An asparagine on a short loop between two strands is the landmark of this site on the target, a thioesterase domain-containing protein. Arginines lie close to it in the sequence, and nearby strands present small side chains, a leucine and a tryptophan. A helical minibinder of 63 residues is modelled against this surface. All structures and effects on binding are computed with a model, and none is measured.

Target sequence: MESIRDYGQYKQENWKMNEKTYGNENYVPSMRLSGVCDSLGVTGKKFGDGECAVTCKISENHLNAGGVAHGGLHSTMLDSALGGALVSLIKKEEWCATAQLDISFLNAAYVGDFLVAEGKVLRRGRNLAHCDGVLSNQDGKIIATAKGTWAIWESKPSSMK

Starting binder sequence: MSKLEQYQQQIRDAAAEAKDAEQFNDLAMPITMEAIQQLSEEELEEIDALLTEQREIARRRAQ

Folding the sequences together gives this model.
């Protein structure tokens, strides 16, 4: 089951922001995750105030050849959570993109595991943001950690249109 | 020059070339994306401030 959320690959099209905050207390935005998240069964759990969380239940189609969850799933979940945290803080017209994502893979995940990736903005400047996050399973075991840097533009760059 | 100084010069060069803020943003984008991968978080604070400053210089050029 996937929930409908409007997250847009870090775009803020069709959303209004109050100052540098998205999803103020009088607004509950729908978060839409990317097509890759839909394909993997990654769904949103929390979005707002510089935080974002996404979840995924591990099934057979998430496994690598060795029978454990693929690192690409972890990377997708963490990129979505950290980037989503930033999207919750930028203005509707602003654009952001992942420039660097550094992931440490600490423990394996197996079929039946329920994973949660939680991301938060550590520091946001006008043009750059630093985010970190953690991927954990249903028992609170840390599966992976991440930190990364996002670039922010006042509007979508012409070269990306 | 240090890596930081090299990226700072590239950003200043982009602002000098740009006719407005939009063109500056386009020219500065690849520079910024590379700098993020090469510089420390502390050094990137200087890059962040410089980008804001240089964008304003380019913006005023169009006025």
């Amino acid at each position: 089951m996937e929930s409908i959320r409007d997250y847009g690959q870090y775009k803020q099209e069709n959303w209004k922001m109050n100052e540098k905050t998205y999803g103020n207390e009088n607004y509950v935005p729908s978060m839409r995750l990317s097509g890759v998240c839909d394909s993997l069964g990654v769904t949103g759990k929390k979005f707002g105030d510089g935080e974002c969380a996404v979840t995924c239940k591990i099934s057979e189609n998430h496994l690598n050849a060795g029978g454990v969850a693929h690192g690409g799933l972890h990377s997708t979940m963490l990129d979505s959570a950290l980037g989503g945290a930033l999207v919750s803080l930028i203005k509707k017209e602003e654009w952001c993109a992942t420039a660097q994502l550094d992931i440490s893979f600490l423990n394996a995940a197996y079929v039946g595991d329920f994973l949660v990736a939680e991301g938060k903005v550590l520091r946001r400047g006008r043009n750059l943001a630093h985010c970190d996050g953690v991927l954990s399973n249903q028992d609170g075991k840390i599966i992976a950690t991440a930190k990364g840097t996002w670039a922010i533009w006042e509007s979508k760059p012409s070269s990306m249109k | 020059m240090s890596k930081l100084e090299q990226y700072q010069q590239q950003i200043r060069d982009a602002a000098a070339e740009a006719k407005d803020a939009e063109q500056f943003n386009d020219l500065a984008m690849p520079i910024t994306m590379e700098a993020i991968q090469q510089l420390s978080e502390e050094e990137l604070e200087e890059i962040d401030a410089l980008l804001t400053e240089q964008r304003e210089i380019a913006r005023r050029r169009a006025q």

The starting design meets the target with its second and third helices. On helix 2, Met29, Met33 and Ile36 cover a surface that includes target Trp153, Ala99 and Thr149. Helix 3 runs from target Arg123 and His130, past the loop bearing Asn127, to Glu154. Each mutant is made from and compared with the reference, meaning the best design so far, which is initially this starting sequence.

D48H, in helix 3, is predicted to destabilize the complex severely. Binder Asp48 lies against target Gly125 and hydrogen-bonds to the backbone of Arg126, Asn127 and Leu128, as well as to the Asn127 side chain. The mutant cannot be placed reliably, so its contacts are unknown. A compact carboxylate suits the backbone NH groups of a loop, and an imidazole probably cannot reproduce that arrangement.

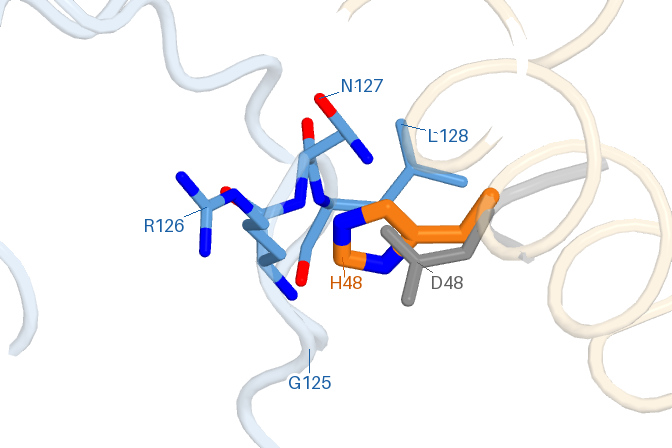
D48H is overlaid on the reference pose beside target Gly125, Arg126, Asn127 and Leu128, with the old side chain gray, the new one orange and target residues blue. Throughout, dashed lines are the polar contacts of just the one model drawn; the text follows the consensus of the predictions, so the two can differ.

M29F, in helix 2, leaves computed binding about level and is not retained. The methionine rests against target Trp153, Pro157 and Met160. Phenylalanine keeps these partners and adds Trp95, while binder Thr32 comes into contact with Trp153. Either hydrophobic side chain appears adequate here, and the added contacts bring no evident benefit.

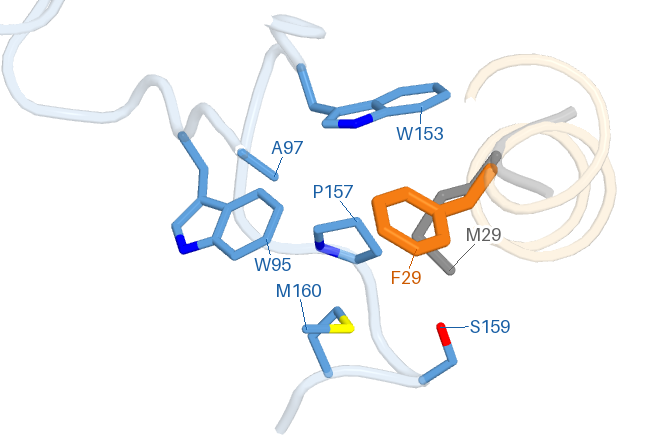
M29F is shown with target Trp95, Trp153, Pro157 and Met160.

With D48W, computed binding falls steeply. The model again finds no dependable pose to compare with the aspartate's hydrogen-bonded fit to the loop. Histidine and tryptophan are both bulkier than aspartate and both lack its negative charge, so crowding, lost hydrogen bonds or both could be responsible.

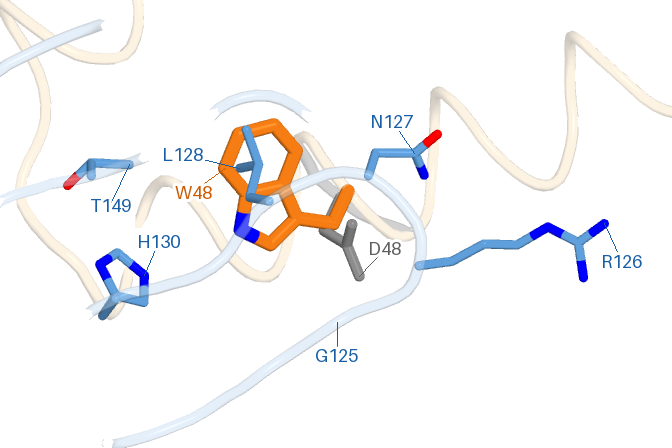
D48W is overlaid on the reference pose near target Gly125, Arg126, Asn127 and Leu128.

The L44F mutant is inferior by the score. Leu44, on binder helix 3, makes a nonpolar contact with target Leu128. A rigid aromatic ring may fit this space less well than leucine does, but the mutant's placement is too uncertain to confirm that.

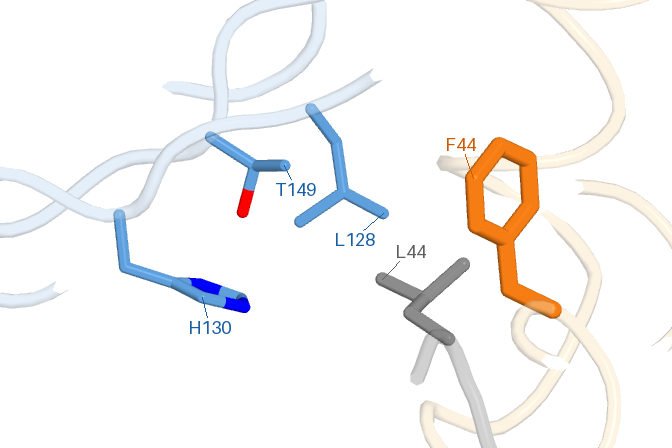
L44F is shown with target Leu128, His130 and Thr149.

E45I has little effect on predicted stability, and the reference stays the same. Glu45, on helix 3, lies along target Arg123 and forms a salt bridge with it, whereas isoleucine only grazes that arginine. Binder Asp48 also loses its hydrogen bond to the Leu128 backbone. Neither lost interaction seems to contribute much on balance.

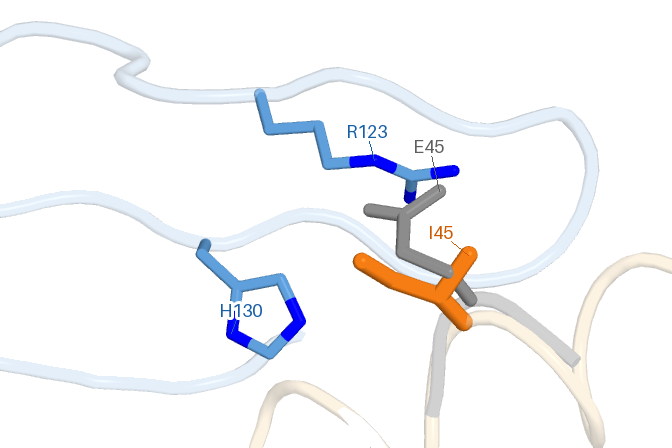
E45I is shown with target Arg123 and His130.

The modelled interface deteriorates sharply with I36R. Binder Ile36 sits among target Ala99, Leu128 and Thr149, a largely nonpolar patch, and the mutant yields no trustworthy pose. The likely difficulty is that a long, charged side chain gives up water here without finding a compensating partner.

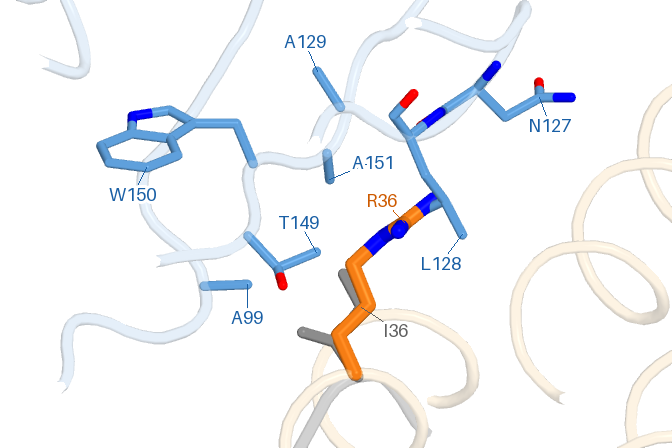
I36R is overlaid on the reference pose near target Ala99, Leu128, Thr149 and Ala151.

E45W is predicted to stabilize the complex, and this mutant becomes the reference. Where glutamate engages only target Arg123, tryptophan spreads across Arg123, Arg124, Gly125, Leu128 and His130. A flat indole can lie against arginine side chains and backbone as well as nonpolar groups. Since isoleucine gives no gain at this position, broad coverage probably matters more than hydrophobicity alone.

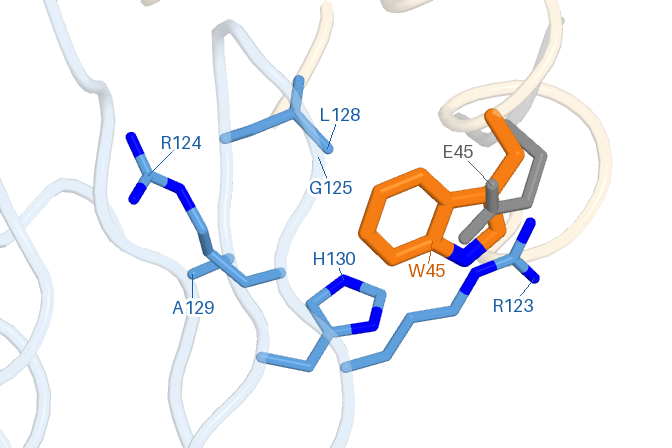
E45W is shown with target Arg123, Arg124, Gly125, Leu128 and His130.

Computed binding goes down with E22W. On binder helix 2, Glu22 hydrogen-bonds to target Ser158, and tryptophan exchanges that bond for contact with Pro157. The large ring may be poorly accommodated at this end of the interface, where it finds little surface to cover.

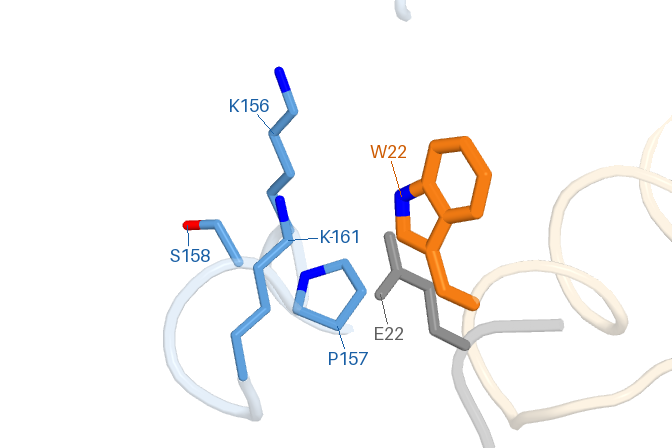
E22W is shown with target Lys156, Pro157, Ser158 and Lys161.

R55E, a charge reversal on helix 3, is predicted to destabilize the complex. Arg55 hydrogen-bonds to target Asn127 and rests against Glu154. Glutamate instead forms a salt bridge with target Arg126, but also brings its negative charge near Glu154. In addition, binder Arg59 approaches the similarly charged Arg126, and Asp48 loses its bond to the Leu128 backbone. The new salt bridge apparently cannot offset the repulsion and the lost link to Asn127.

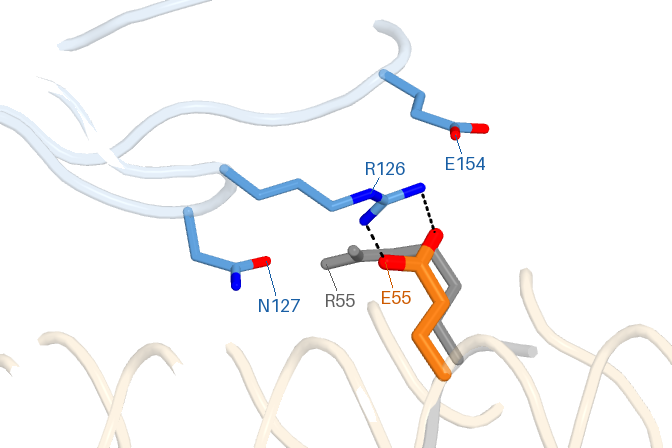
R55E is shown with target Arg126, Asn127 and Glu154.

With T32L the modelled interface improves, and the mutation is carried forward alongside E45W. Thr32, on helix 2, only brushes target Leu128, while the longer leucine settles against Asn127. Some contacts lapse: binder Met29 with Pro157, Met33 with Trp153, and Asp48 with the Leu128 backbone. Closer packing beside the loop plausibly outweighs these losses.

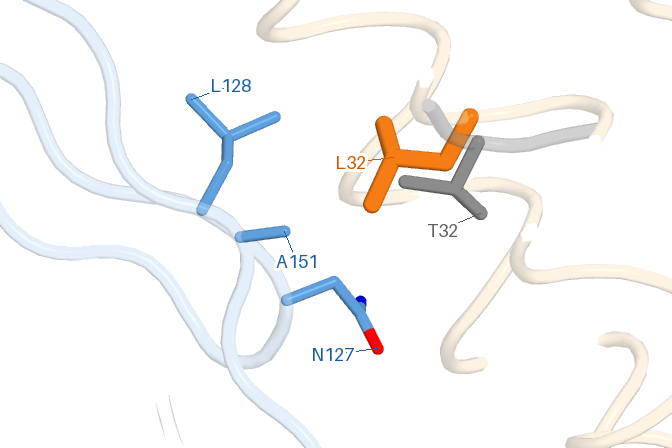
T32L is shown with target Asn127, Leu128 and Ala151.

The reversion W45E is inferior by the score, so Trp45 stays. Glutamate restores the salt bridge to target Arg123, and binder Asp48 gains contact with Arg126, but the indole's coverage of Arg124, Gly125, Leu128 and His130 disappears. This supports the view that the broad aromatic contact is worth more than the ion pair, with Leu32 present as well as without it.

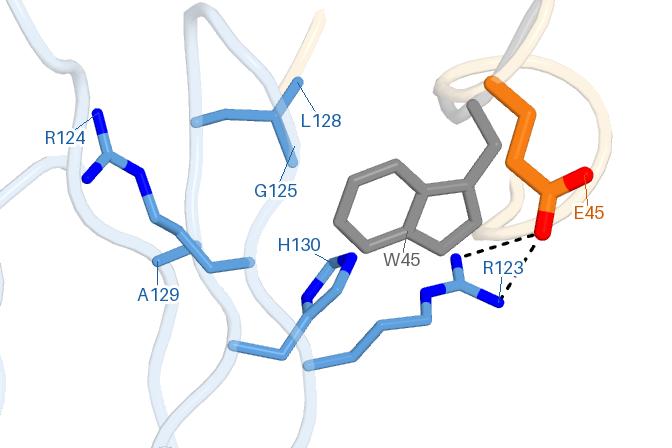
W45E is shown with target Arg123, Arg124, Gly125, Leu128 and His130.

E41K makes no appreciable difference to computed binding and is not adopted. In the current reference, Glu41 of helix 3 leans on target His130 and no longer shows its original salt bridge to Arg123. Lysine makes the same histidine contact, which suggests that the sign of the charge matters little here.

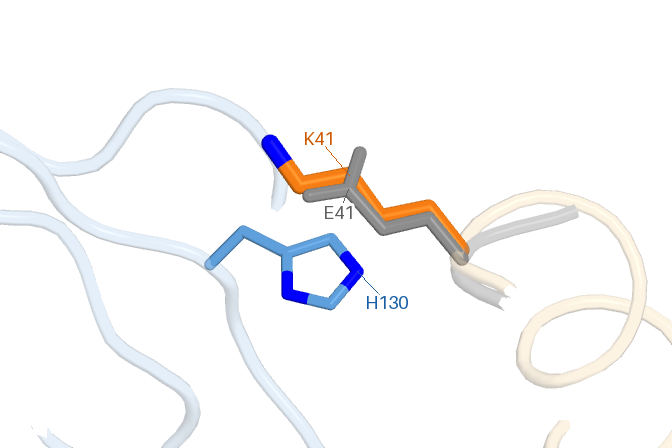
E41K is shown with target His130.

R55I lowers computed binding by a large margin. The arginine's hydrogen bond to target Asn127 and its packing against Glu154 give way to glancing contacts with Arg126, Asn127 and Glu154. Elsewhere, binder Glu41 gains a hydrogen bond to His130 and Glu56 a salt bridge to Arg126, while Arg59 comes close to that same positive residue. A short, nonpolar side chain seems to lack both the reach and the hydrogen-bond donors that position 55 uses.

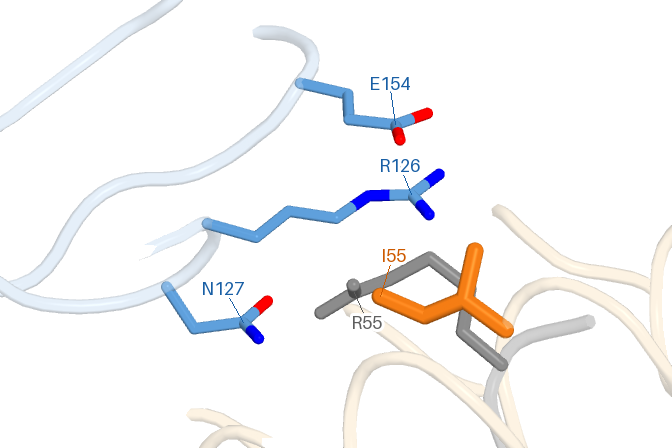
R55I is shown with target Arg126, Asn127 and Glu154.

The E22S mutant is roughly equal by the score, leaving the reference unchanged. Binder Glu22 at this stage has a hydrogen bond to target Ser158 and a salt bridge to Lys161, whereas serine scarcely reaches Ser158. These polar contacts therefore look dispensable, and the earlier penalty for tryptophan more likely reflects its bulk or hydrophobicity than the removal of glutamate.

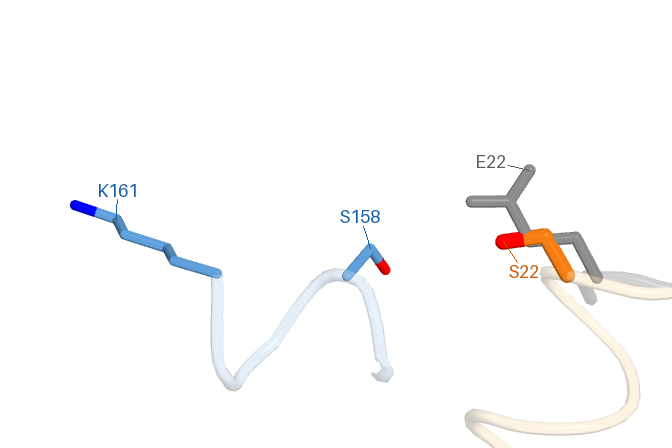
E22S is shown with target Ser158 and Lys161.

Computed binding goes up with Q37P, which joins E45W+T32L in the reference. Gln37, in helix 2, hydrogen-bonds to the backbone of target Ala99. Proline makes only marginal contact with Gln100, and binder Glu22 also loses its bond to Ser158. The contacts do not explain the gain. Proline might favorably constrain the backbone near the end of the helix, but that is conjecture.

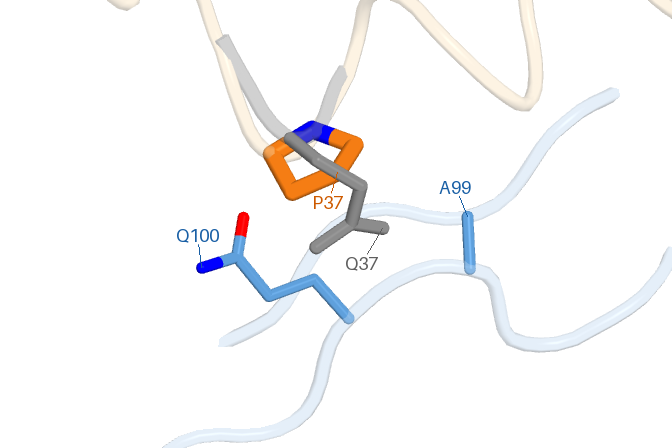
Q37P is shown with target Ala99 and Gln100.

N25L, in helix 2, causes a large deterioration of the modelled interface. Asn25 only skims target Glu154 in the reference, and leucine has no persistent target contact. Binder Arg55 gains a salt bridge to Glu154, while both Arg55 and Arg59 end up near the positive charge of target Arg126. That repulsion may contribute, but the direct contacts of position 25 do not account for so large an effect.

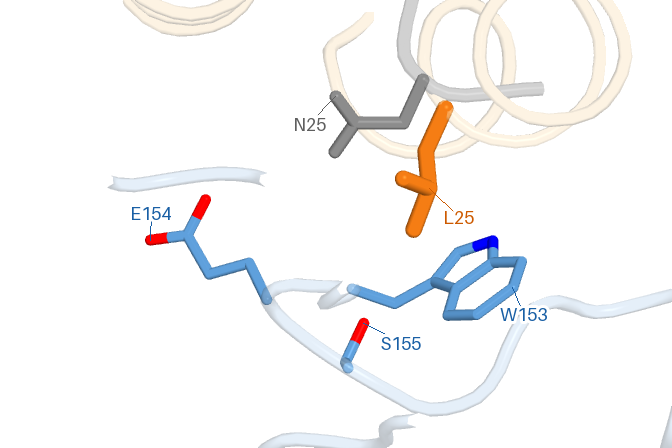
N25L is shown with target Trp153, Glu154 and Ser155.

M29F, now made in the E45W+T32L+Q37P background, again leaves predicted stability essentially unchanged and is not kept. Methionine here contacts only target Trp153, and phenylalanine extends to Pro157 and Met160. Binder Asn25 also gains packing and a backbone hydrogen bond with Trp153, plus a hydrogen bond to Glu154. As before, more contact in this region does not translate into a better prediction.

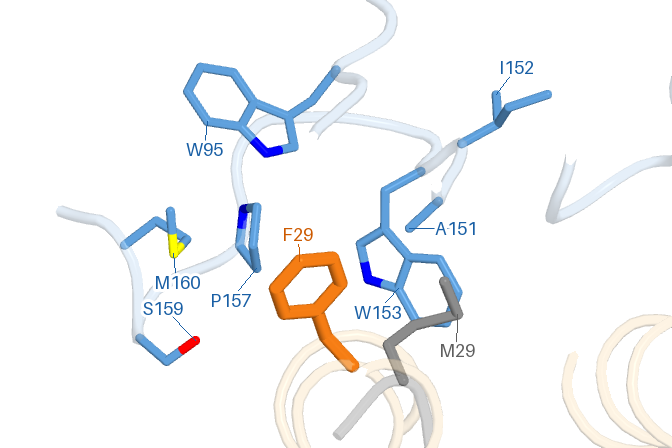
M29F is shown with target Trp95, Trp153, Pro157 and Met160.

The I36Q mutant is far inferior by the score. Binder Ile36 fits against target Ala99 and Thr149. Glutamine stays in contact with Ala99 and hydrogen-bonds to its backbone, but loses Thr149. Taken with I36R, this suggests that the patch favors a branched, nonpolar side chain over a polar one, whether charged or neutral.

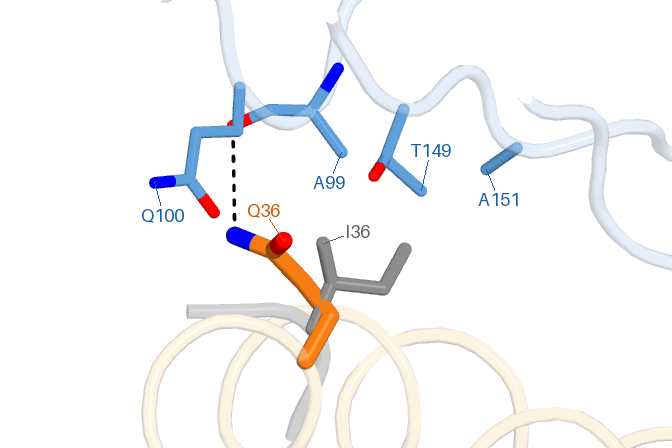
I36Q is shown with target Ala99, Gln100, Thr149 and Ala151.

R55K is predicted to destabilize the complex, and Arg55 is retained. Lysine preserves both the positive charge and a hydrogen bond to target Asn127, so the contacts alone do not distinguish the two. Since glutamate and isoleucine also fall short, the reach and planar hydrogen-bonding geometry of the guanidinium group may be what this position favors.

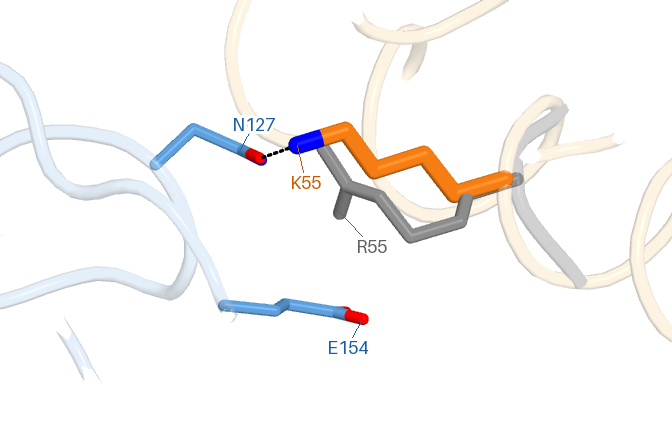
R55K is shown with target Asn127 and Glu154.

The best design overall is T32L+Q37P+E45W. Its computed binding is far above that of the starting design, and its interface is predicted with confidence.

Final binder sequence: MSKLEQYQQQIRDAAAEAKDAEQFNDLAMPILMEAIPQLSEEELWEIDALLTEQREIARRRAQ

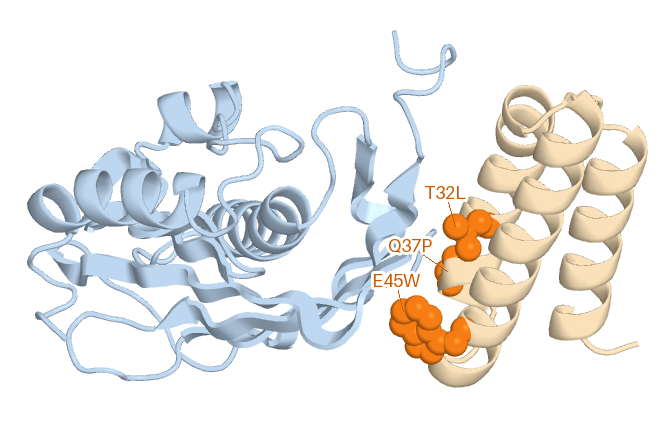
The whole final complex is shown with the target pale blue, the binder pale orange and the side chains of Leu32, Pro37 and Trp45 as orange spheres.

The predictions favor a binder that surrounds the target loop from Gly125 to Asn127 with well-matched polar groups. Aspartate at binder position 48 engages the loop backbone, and arginine at 55 hydrogen-bonds to Asn127. Binder Leu51 and Thr52 also contact the loop, and Arg59 pairs with target Glu154, although these positions are untested. Around this polar center, the model prefers nonpolar side chains of particular shapes: tryptophan at 45 across the surface from target Arg123 to His130, leucine at 32 against Asn127, isoleucine at 36 on Ala99 and Thr149, and leucine at 44. Methionine and phenylalanine serve about equally at 29, against target Trp153. Proline at 37 and asparagine at 25 are also favored, for reasons the contacts leave open.

The changes to avoid, by these predictions, are bulky rings at binder positions 48, 44 and 22, polar side chains at 36, leucine at 25, and replacement of Arg55, even by lysine. Glutamates 22 and 41 appear to contribute little through their charge, and an added salt bridge or hydrogen bond does not reliably raise computed binding when it costs a contact with the loop or the nonpolar patch beside it.